Biochemist: What surface does this nanobody cover on its target, a bacterial SnoaL-like domain-containing protein?

The target sequence is: MMANQEMETLIHKYVTAYNNFDIEGMIALVHPEVVFKNVTGSNVNVELIGIEELRKLATESKSLFSSRQQTIRDLTFNQDKVMLQIDYEAVLAVDFPNGMKTGDTLRLNGCSEFEFKDGKIFKITDYS

The starting nanobody is: EVQLVESGGGLVQAGGSLRLSCVASGITSHMLIQAWYRQPPGNERDWVATIVVFIREFADSVKGRFTVSRDNAKNTLYLQMNSLEPEDTATYYCWDDRQDIWGQGTLVTVSS

Structure prediction before any mutation:
Amino acid sequence: MMANQEMETLIHKYVTAYNNFDIEGMIALVHPEVVFKNVTGSNVNVELIGIEELRKLATESKSLFSSRQQTIRDLTFNQDKVMLQIDYEAVLAVDFPNGMKTGDTLRLNGCSEFEFKDGKIFKITDYS
Amino acid sequence: EVQLVESGGGLVQAGGSLRLSCVASGITSHMLIQAWYRQPPGNERDWVATIVVFIREFADSVKGRFTVSRDNAKNTLYLQMNSLEPEDTATYYCWDDRQDIWGQGTLVTVSS
Repeated sequence: MMANQEMETLIHKYVTAYNNFDIEGMIALVHPEVVFKNVTGSNVNVELIGIEELRKLATESKSLFSSRQQTIRDLTFNQDKVMLQIDYEAVLAVDFPNGMKTGDTLRLNGCSEFEFKDGKIFKITDYS
Repeated sequence: EVQLVESGGGLVQAGGSLRLSCVASGITSHMLIQAWYRQPPGNERDWVATIVVFIREFADSVKGRFTVSRDNAKNTLYLQMNSLEPEDTATYYCWDDRQDIWGQGTLVTVSS
């Protein structure tokens, strides 16, 4: 069972790798059977299973933004789960269907839940 | 090269629900930005919803009633439409940014 400080350290490393477009840095921190979900209410918008699916999506999504930044505002621990409050800011590298253009700044607030297994990040659920 | 096929349209009474599907063939890892549009009879094509990895956005007219999701194993994008109104009557199209392609559309008719 991981201590809270160990879980927090992994999360900060993961977010730092994300912000730096460091795909292999992100992958090094996750369990081989990692599950990533993005959900809204009870709807699962995206679900990925396994390191290779995560690497593929993370690699491909680099082209969407010229810069991106997740900022952790708060962490809440519950056993082997950690809930994050996150501010997200990114500059678009492509046009979006909603009318936003390359160079526009996207700002979102949300939360993410991290679960751990075998000393690694095992599940990431982004709530949007 | 990706081809998009929409399905699930039909006739439904106001207040009802429908689930549209958009199946992509030609499997590509480049389907990162997808969208739903609709074209009401006699009008121009309007944006309805966007799905990107962790981002989903909706036109104001459908917020709270429509949701989107994606099944990567089936290369399928879904549009769940709830609390349908007659003003939602339109041909619905899916779109993919990487191929700049459209499906053929699926007709949704909402009767009062």

Structural biologist: Numbering each chain sequentially, it covers the target's helical face from Leu57 to Leu64, the loop carrying Phe96, Pro97 and Asn98, and strand residues including Asn38, Asn45 and Leu106. All structures and binding effects here are computed from models, not measured.

Biochemist: With that nanobody as the baseline, what do serine 29 to proline and isoleucine 33 to phenylalanine do in CDR1?

Structural biologist: Predicted binding is unchanged. Position 29 goes from marginal contact to none that persists, and Phe33 meets the target's Leu64, Phe96 and Pro97, as isoleucine does. The binder's Arg98 gains a salt bridge to target Glu60, without net benefit.

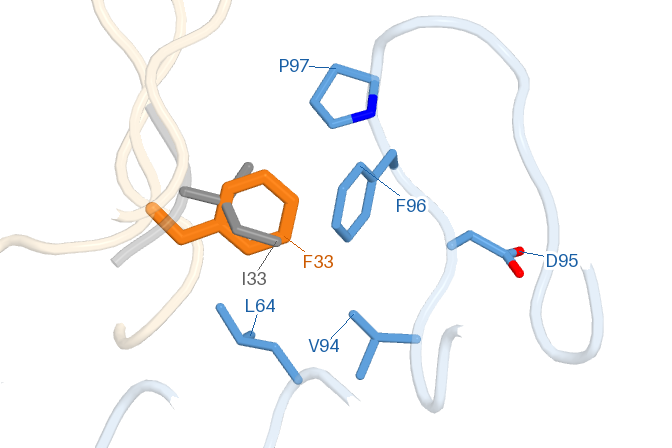
Isoleucine 33 to phenylalanine near Leu64, Phe96 and Pro97, with the old side chain gray, the new orange and target residues blue. Only one of the repeated predictions is pictured each time, with dashes for its possible hydrogen bonds; only those that persist from model to model count as bonds in the text.

Biochemist: What about leucine 32 and valine 52 to methionine, with glutamate 57 to tyrosine?

Structural biologist: Predicted binding is reduced. In the baseline, Leu32 rests against the target's Glu60 and Leu64, Val52 against its Phe96, and the binder's Glu57 hydrogen-bonds to target Asn98. The mutant cannot be placed reliably, so its contacts are unknown.

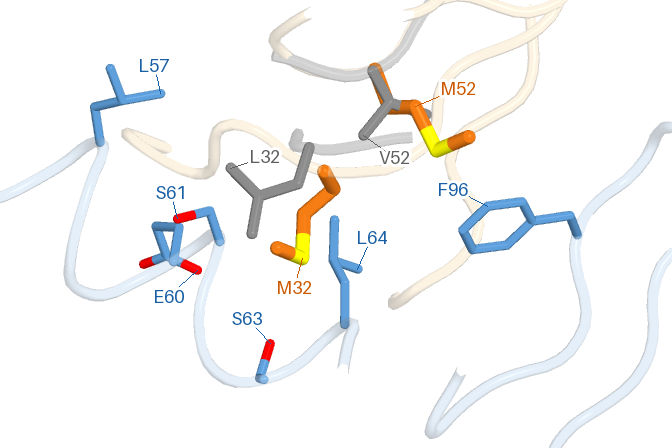
Leucine 32 and valine 52 to methionine, with target Glu60, Leu64 and Phe96.

Biochemist: And histidine 30 to lysine, alanine 35 to leucine and phenylalanine 54 to asparagine?

Structural biologist: A large predicted loss, with no trustworthy binding geometry. Originally His30 grazes the target's Glu60, Ala35 meets its Pro97 and Phe54 its Asn38. Crowding the proline or removing the aromatic ring could each be costly.

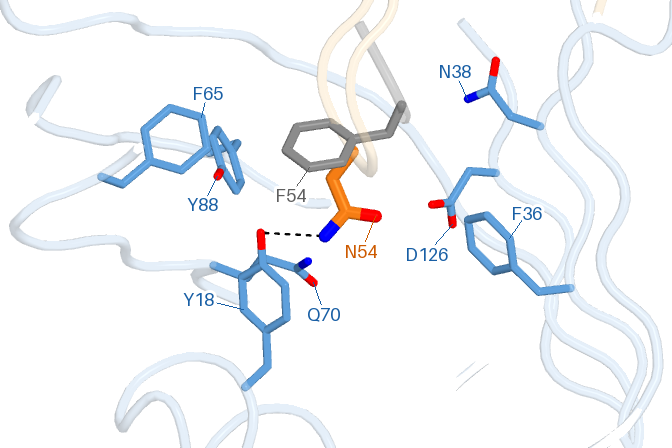
Phenylalanine 54 to asparagine, with target Phe36, Asn38 and Tyr88.

Biochemist: Isoleucine 51 to aspartate, in CDR2?

Structural biologist: This leaves predicted binding unchanged. Neither side chain keeps hold of the target, which may be why the charge is tolerated.

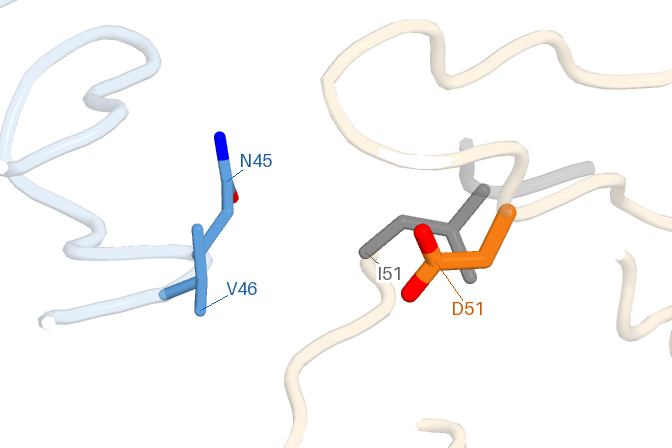
Isoleucine 51 to aspartate, with target Asn45 and Val46.

Biochemist: How does serine 29 to proline fare with valine 52 to asparagine?

Structural biologist: Predicted binding is reduced, and the arrangement becomes uncertain. Pro29 is tolerated in the first mutant, so suspicion falls on Asn52, a polar amide replacing the valine against the target's hydrophobic Phe96.

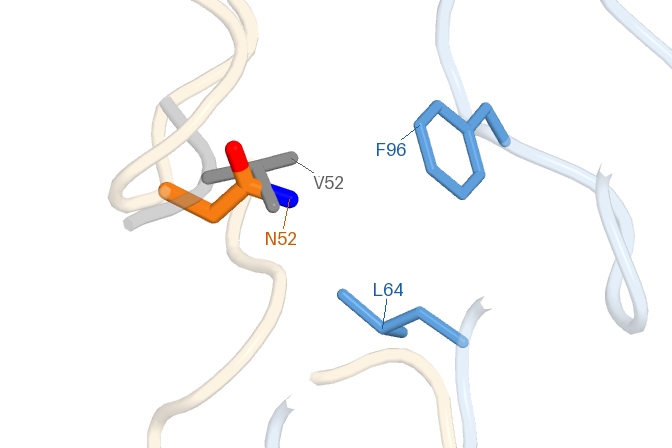
Valine 52 to asparagine, with target Leu64 and Phe96.

Biochemist: What about isoleucine 33 to valine alone?

Structural biologist: There is no predicted change. The shorter side chain loses the target's Phe96 but keeps Leu64 and Pro97, while the binder's Leu32 adds target Ser61. Position 33 seems to accept hydrophobic residues of varied size.

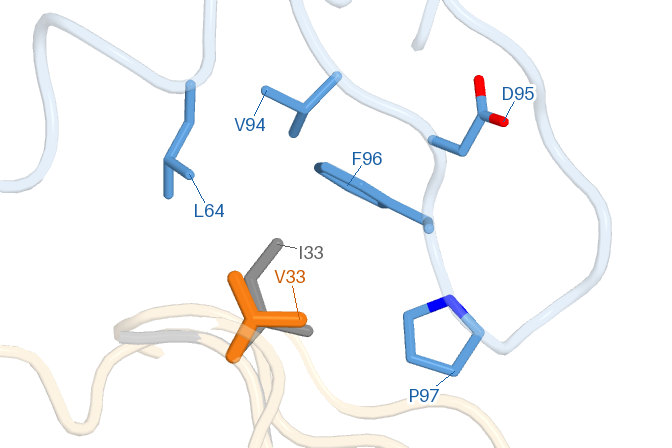
Isoleucine 33 to valine, with target Leu64, Phe96 and Pro97.

Biochemist: Suppose CDR2 takes valine 53 to isoleucine, phenylalanine 54 to valine and arginine 56 to asparagine.

Structural biologist: Predicted binding stays about the same. Ile53 extends from the target's Leu57 to Ser61 and Leu64. Val54 keeps target Asn38, adding a backbone hydrogen bond there and contact with Phe36 and Val46. Asn56 hydrogen-bonds to target Asn45 instead of Thr40. More contacts need not mean a better design.

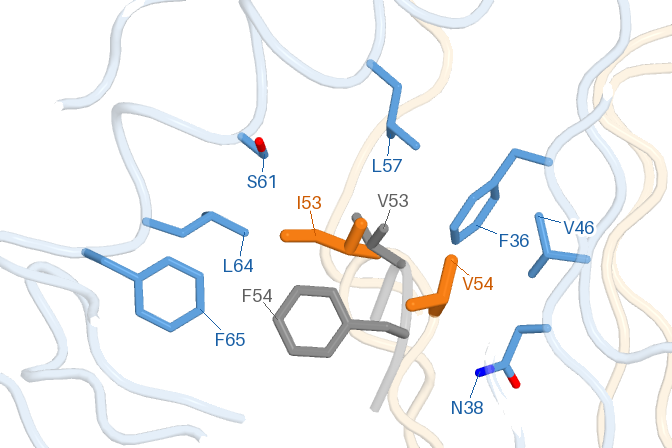
Phenylalanine 54 to valine and valine 53 to isoleucine, with target Phe36, Asn38, Leu57 and Leu64.

Biochemist: And leucine 32 to tyrosine with arginine 56 to lysine?

Structural biologist: Predicted binding is unchanged. Tyr32 gives up the target's Glu60 and Leu64, but the binder's His30 and Met31 find other target residues, perhaps compensating. The lysine keeps arginine's hydrogen bond to target Thr40 and adds one to Asn45, while framework Arg70 loses its backbone bond to Asn45.

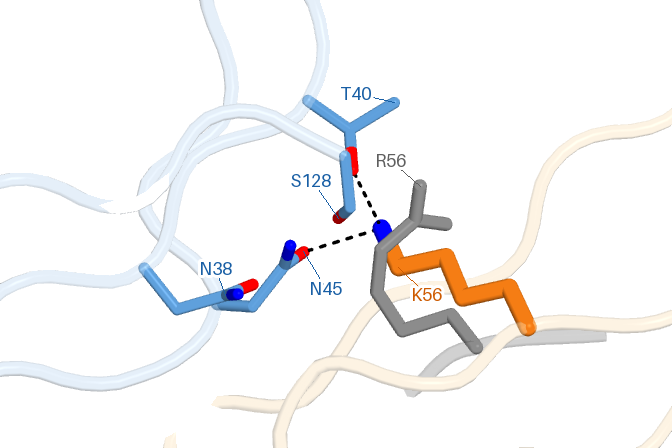
Arginine 56 to lysine, with target Thr40 and Asn45.

Biochemist: What happens with histidine 30 to serine and arginine 56 to leucine?

Structural biologist: Predicted binding is improved, and this becomes the baseline. Where histidine only brushes the target's Glu60, Ser30 hydrogen-bonds to it through side chain and backbone; a small hydroxyl suits a carboxylate. Leu56 loses target Thr40 but still lies against Asn45, and framework Val68 gains a backbone bond to target Asn43. Neither mutation can take sole credit.

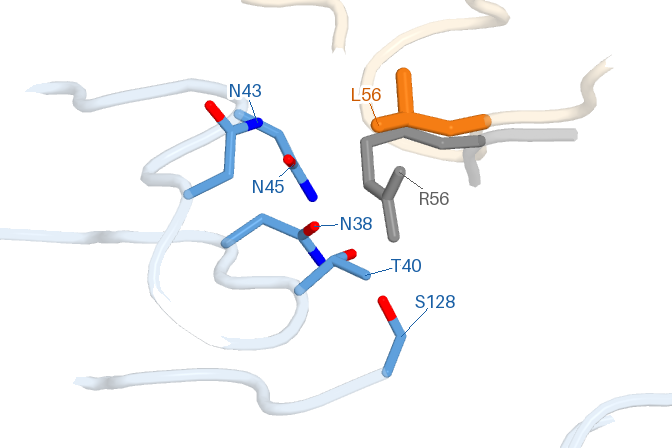
Arginine 56 to leucine, with target Thr40, Asn43 and Asn45.

Biochemist: From there, serine 30 to tryptophan and threonine 50 to alanine?

Structural biologist: The prediction is unchanged. Trp30 keeps the backbone bond to the target's Glu60 and spreads over its Leu48, Lys56 and Leu57, possibly offsetting the missing hydroxyl. Ala50, like threonine, touches target Pro97.

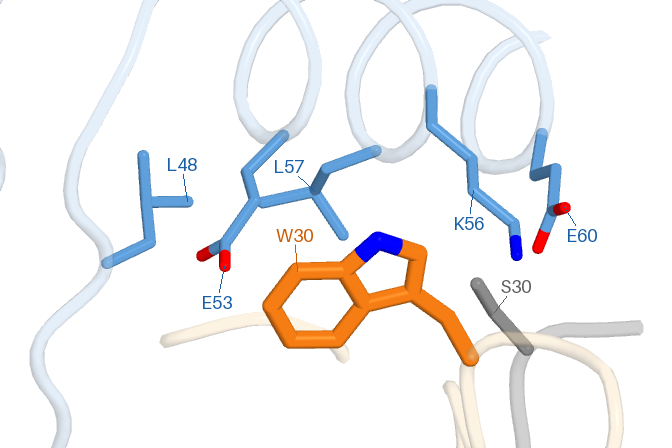
Serine 30 to tryptophan, with target Leu48, Lys56, Leu57 and Glu60.

Biochemist: What about serine 29 to threonine, serine 30 to leucine and isoleucine 51 to proline?

Structural biologist: Predicted binding is sharply reduced. Thr29 stays peripheral, while Leu30 meets the target's Lys56 and Leu57 but forfeits the hydrogen bonds to Glu60. Pro51 lacks lasting target contact, and the binder's Phe54 leaves target Asn38, so proline may also distort CDR2.

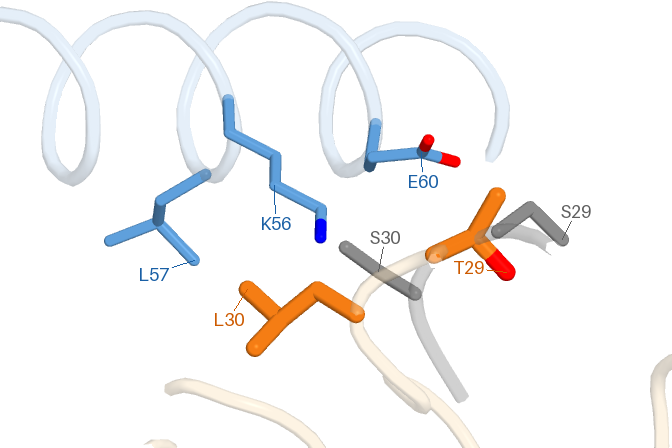
Serine 30 to leucine and serine 29 to threonine, with target Lys56, Leu57 and Glu60.

Biochemist: And glutamate 57 to phenylalanine alone?

Structural biologist: A large predicted gain, giving a new baseline. By now the glutamate only skims the target's Asn98, whereas the ring lies against its Phe96, Asn98 and Leu106. Covering that largely nonpolar patch, in place of a poorly paired charge, probably explains it. The earlier Tyr57 comes with other mutations, so it is not a clean comparison.

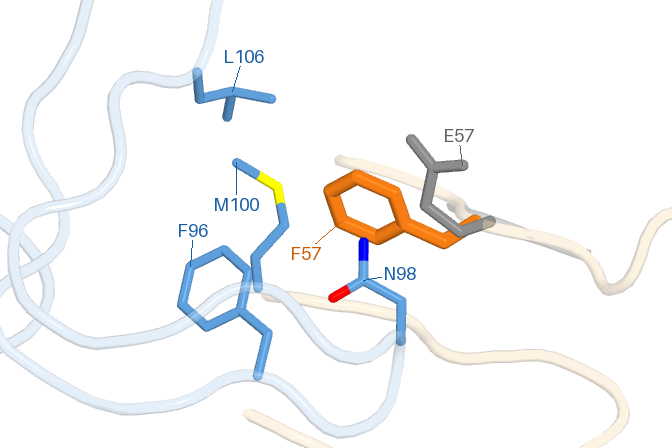
Glutamate 57 to phenylalanine, with target Phe96, Asn98, Met100 and Leu106.

Biochemist: How do threonine 28 to leucine and alanine 35 to valine compare?

Structural biologist: They bring a predicted loss. Position 28 stays off the target. Val35 still touches target Pro97, but the binder's Trp95 loses that proline and its Ile33 loses target Phe96. The extra bulk may push the loop away.

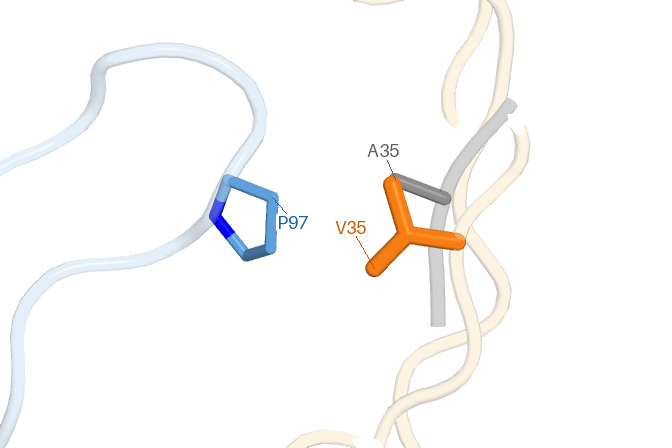
Alanine 35 to valine, with target Pro97.

Biochemist: Then serine 30 to threonine, alanine 35 to methionine and leucine 56 to lysine?

Structural biologist: Predicted binding is greatly reduced. Thr30 retains the hydrogen bond to target Glu60, and the lysine adds one to target Thr40. Met35 stays on target Pro97, but the binder's Trp47 loses it, and Ile33 loses target Leu64 and Phe96. That again suggests crowding, though the mutation is not isolated.

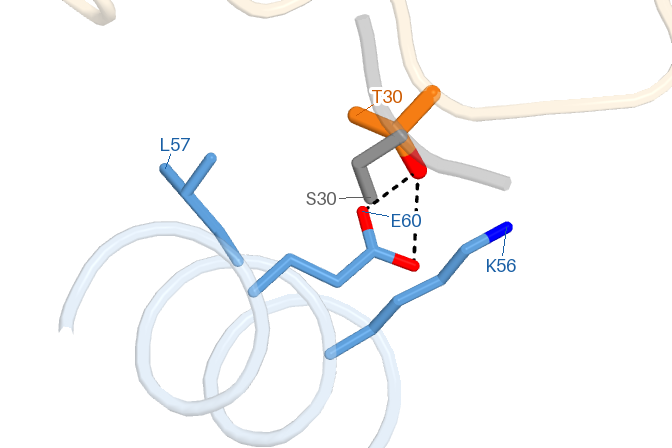
Serine 30 to threonine, with target Lys56, Leu57 and Glu60.

Biochemist: What does valine 53 to alanine do?

Structural biologist: Predicted binding holds level. Alanine loses valine's contact with the target's Leu57, but the binder's Val52 now reaches target Leu64, which may make up for it.

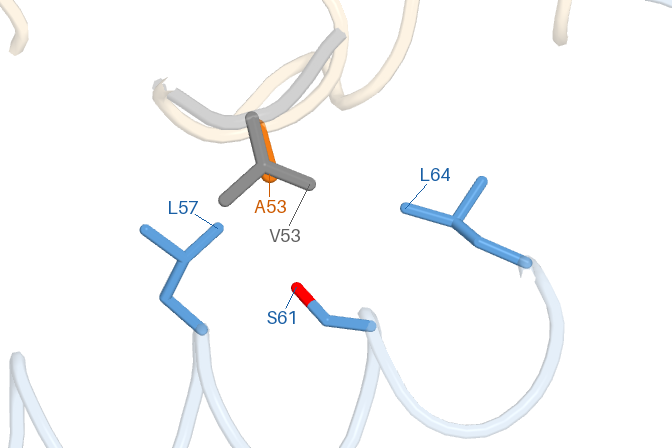
Valine 53 to alanine, with target Leu57, Ser61 and Leu64.

Biochemist: And valine 53 to alanine together with phenylalanine 58 and aspartate 97 to tyrosine?

Structural biologist: Predicted binding is improved, and all three enter the baseline. Ala53 only grazes the helix, Tyr58 remains off the target, and Tyr97 in CDR3 newly brushes target Val94. Elsewhere the binder's Ile51 meets target Val46, Val52 meets Leu64, and Asn72 hydrogen-bonds to the backbone of target Glu47. Since Ala53 alone is neutral, one or both tyrosines probably contribute, but their contacts do not show how.

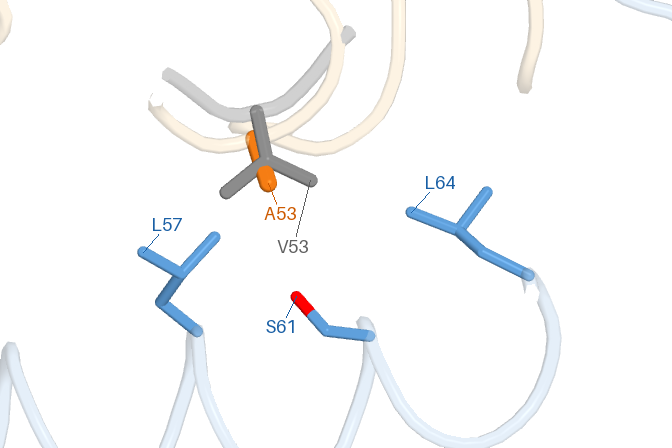
Valine 53 to alanine, with target Leu57, Ser61 and Leu64.

Biochemist: What about leucine 32 to histidine, alanine 35 to leucine and threonine 50 to glycine?

Structural biologist: The predicted loss is large. His32 keeps the target's Glu60 but trades Ser61 and Leu64 for Leu57. Leu35 touches target Pro97, while Gly50 and the binder's Ile33 lose it. The binder's Phe57 also leaves target Asn98, suggesting a loosened grip on the loop.

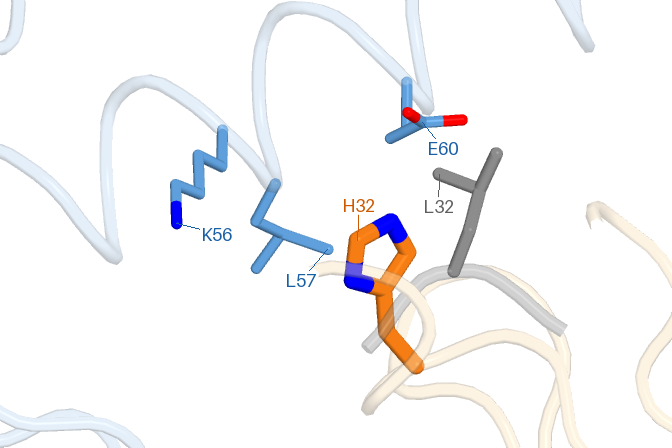
Leucine 32 to histidine, with the old binder overlaid on the new pose beside target Lys56, Leu57 and Glu60.

Biochemist: And leucine 56 to lysine with phenylalanine 57 to glutamine?

Structural biologist: Predicted binding is much reduced. The lysine gains a hydrogen bond to the target's Asn45, and glutamine one to its Asn98, but the ring's contacts with target Phe96 and Leu106 disappear. Lysine is tolerated here in an earlier mutant, so losing the ring is the likelier cause.

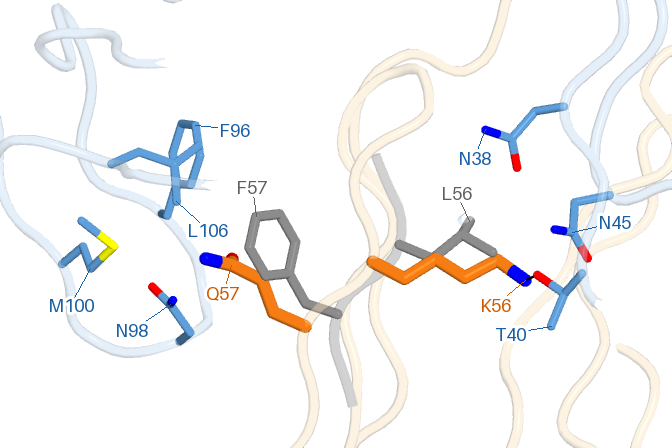
Phenylalanine 57 to glutamine and leucine 56 to lysine, with target Asn45, Phe96, Asn98 and Leu106.

Biochemist: Which design is best overall?

Structural biologist: The baseline carrying Ser30, Ala53, Leu56, Phe57, Tyr58 and Tyr97. Its modelled interface is confident, and its predicted binding is greatly improved over the start.

Its sequence is: EVQLVESGGGLVQAGGSLRLSCVASGITSSMLIQAWYRQPPGNERDWVATIVAFILFYADSVKGRFTVSRDNAKNTLYLQMNSLEPEDTATYYCWDYRQDIWGQGTLVTVSS

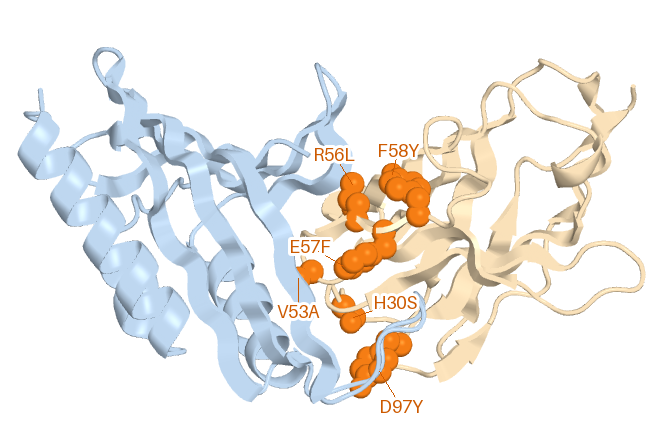
The final complex, target pale blue and binder pale orange, with side chains that differ from the start as orange spheres.

Biochemist: So what does this target want from a binder?

Structural biologist: The predictions most clearly favor phenylalanine at binder position 57, covering the target's Phe96, Asn98 and Leu106. They favor a snug surround for target Pro97, built from the binder's Ile33, Ala35, Trp47, Thr50 and Trp95. The best design also sets hydrophobic Leu32 and Val52 against target Leu64, and Phe54 against the strands and helix. Its polar links include binder Arg70 to the backbone of target Asn45 and binder Arg98 to target Glu60. Serine 30 with leucine 56 is favored as a pair, while positions 33 and 53 accept several hydrophobic sizes.

The predictions argue against enlarging Ala35, since every such mutant loses, though always alongside other mutations. They also caution against proline at 51, a polar side chain at 52, and trading the ring at 57 for a hydrogen bond.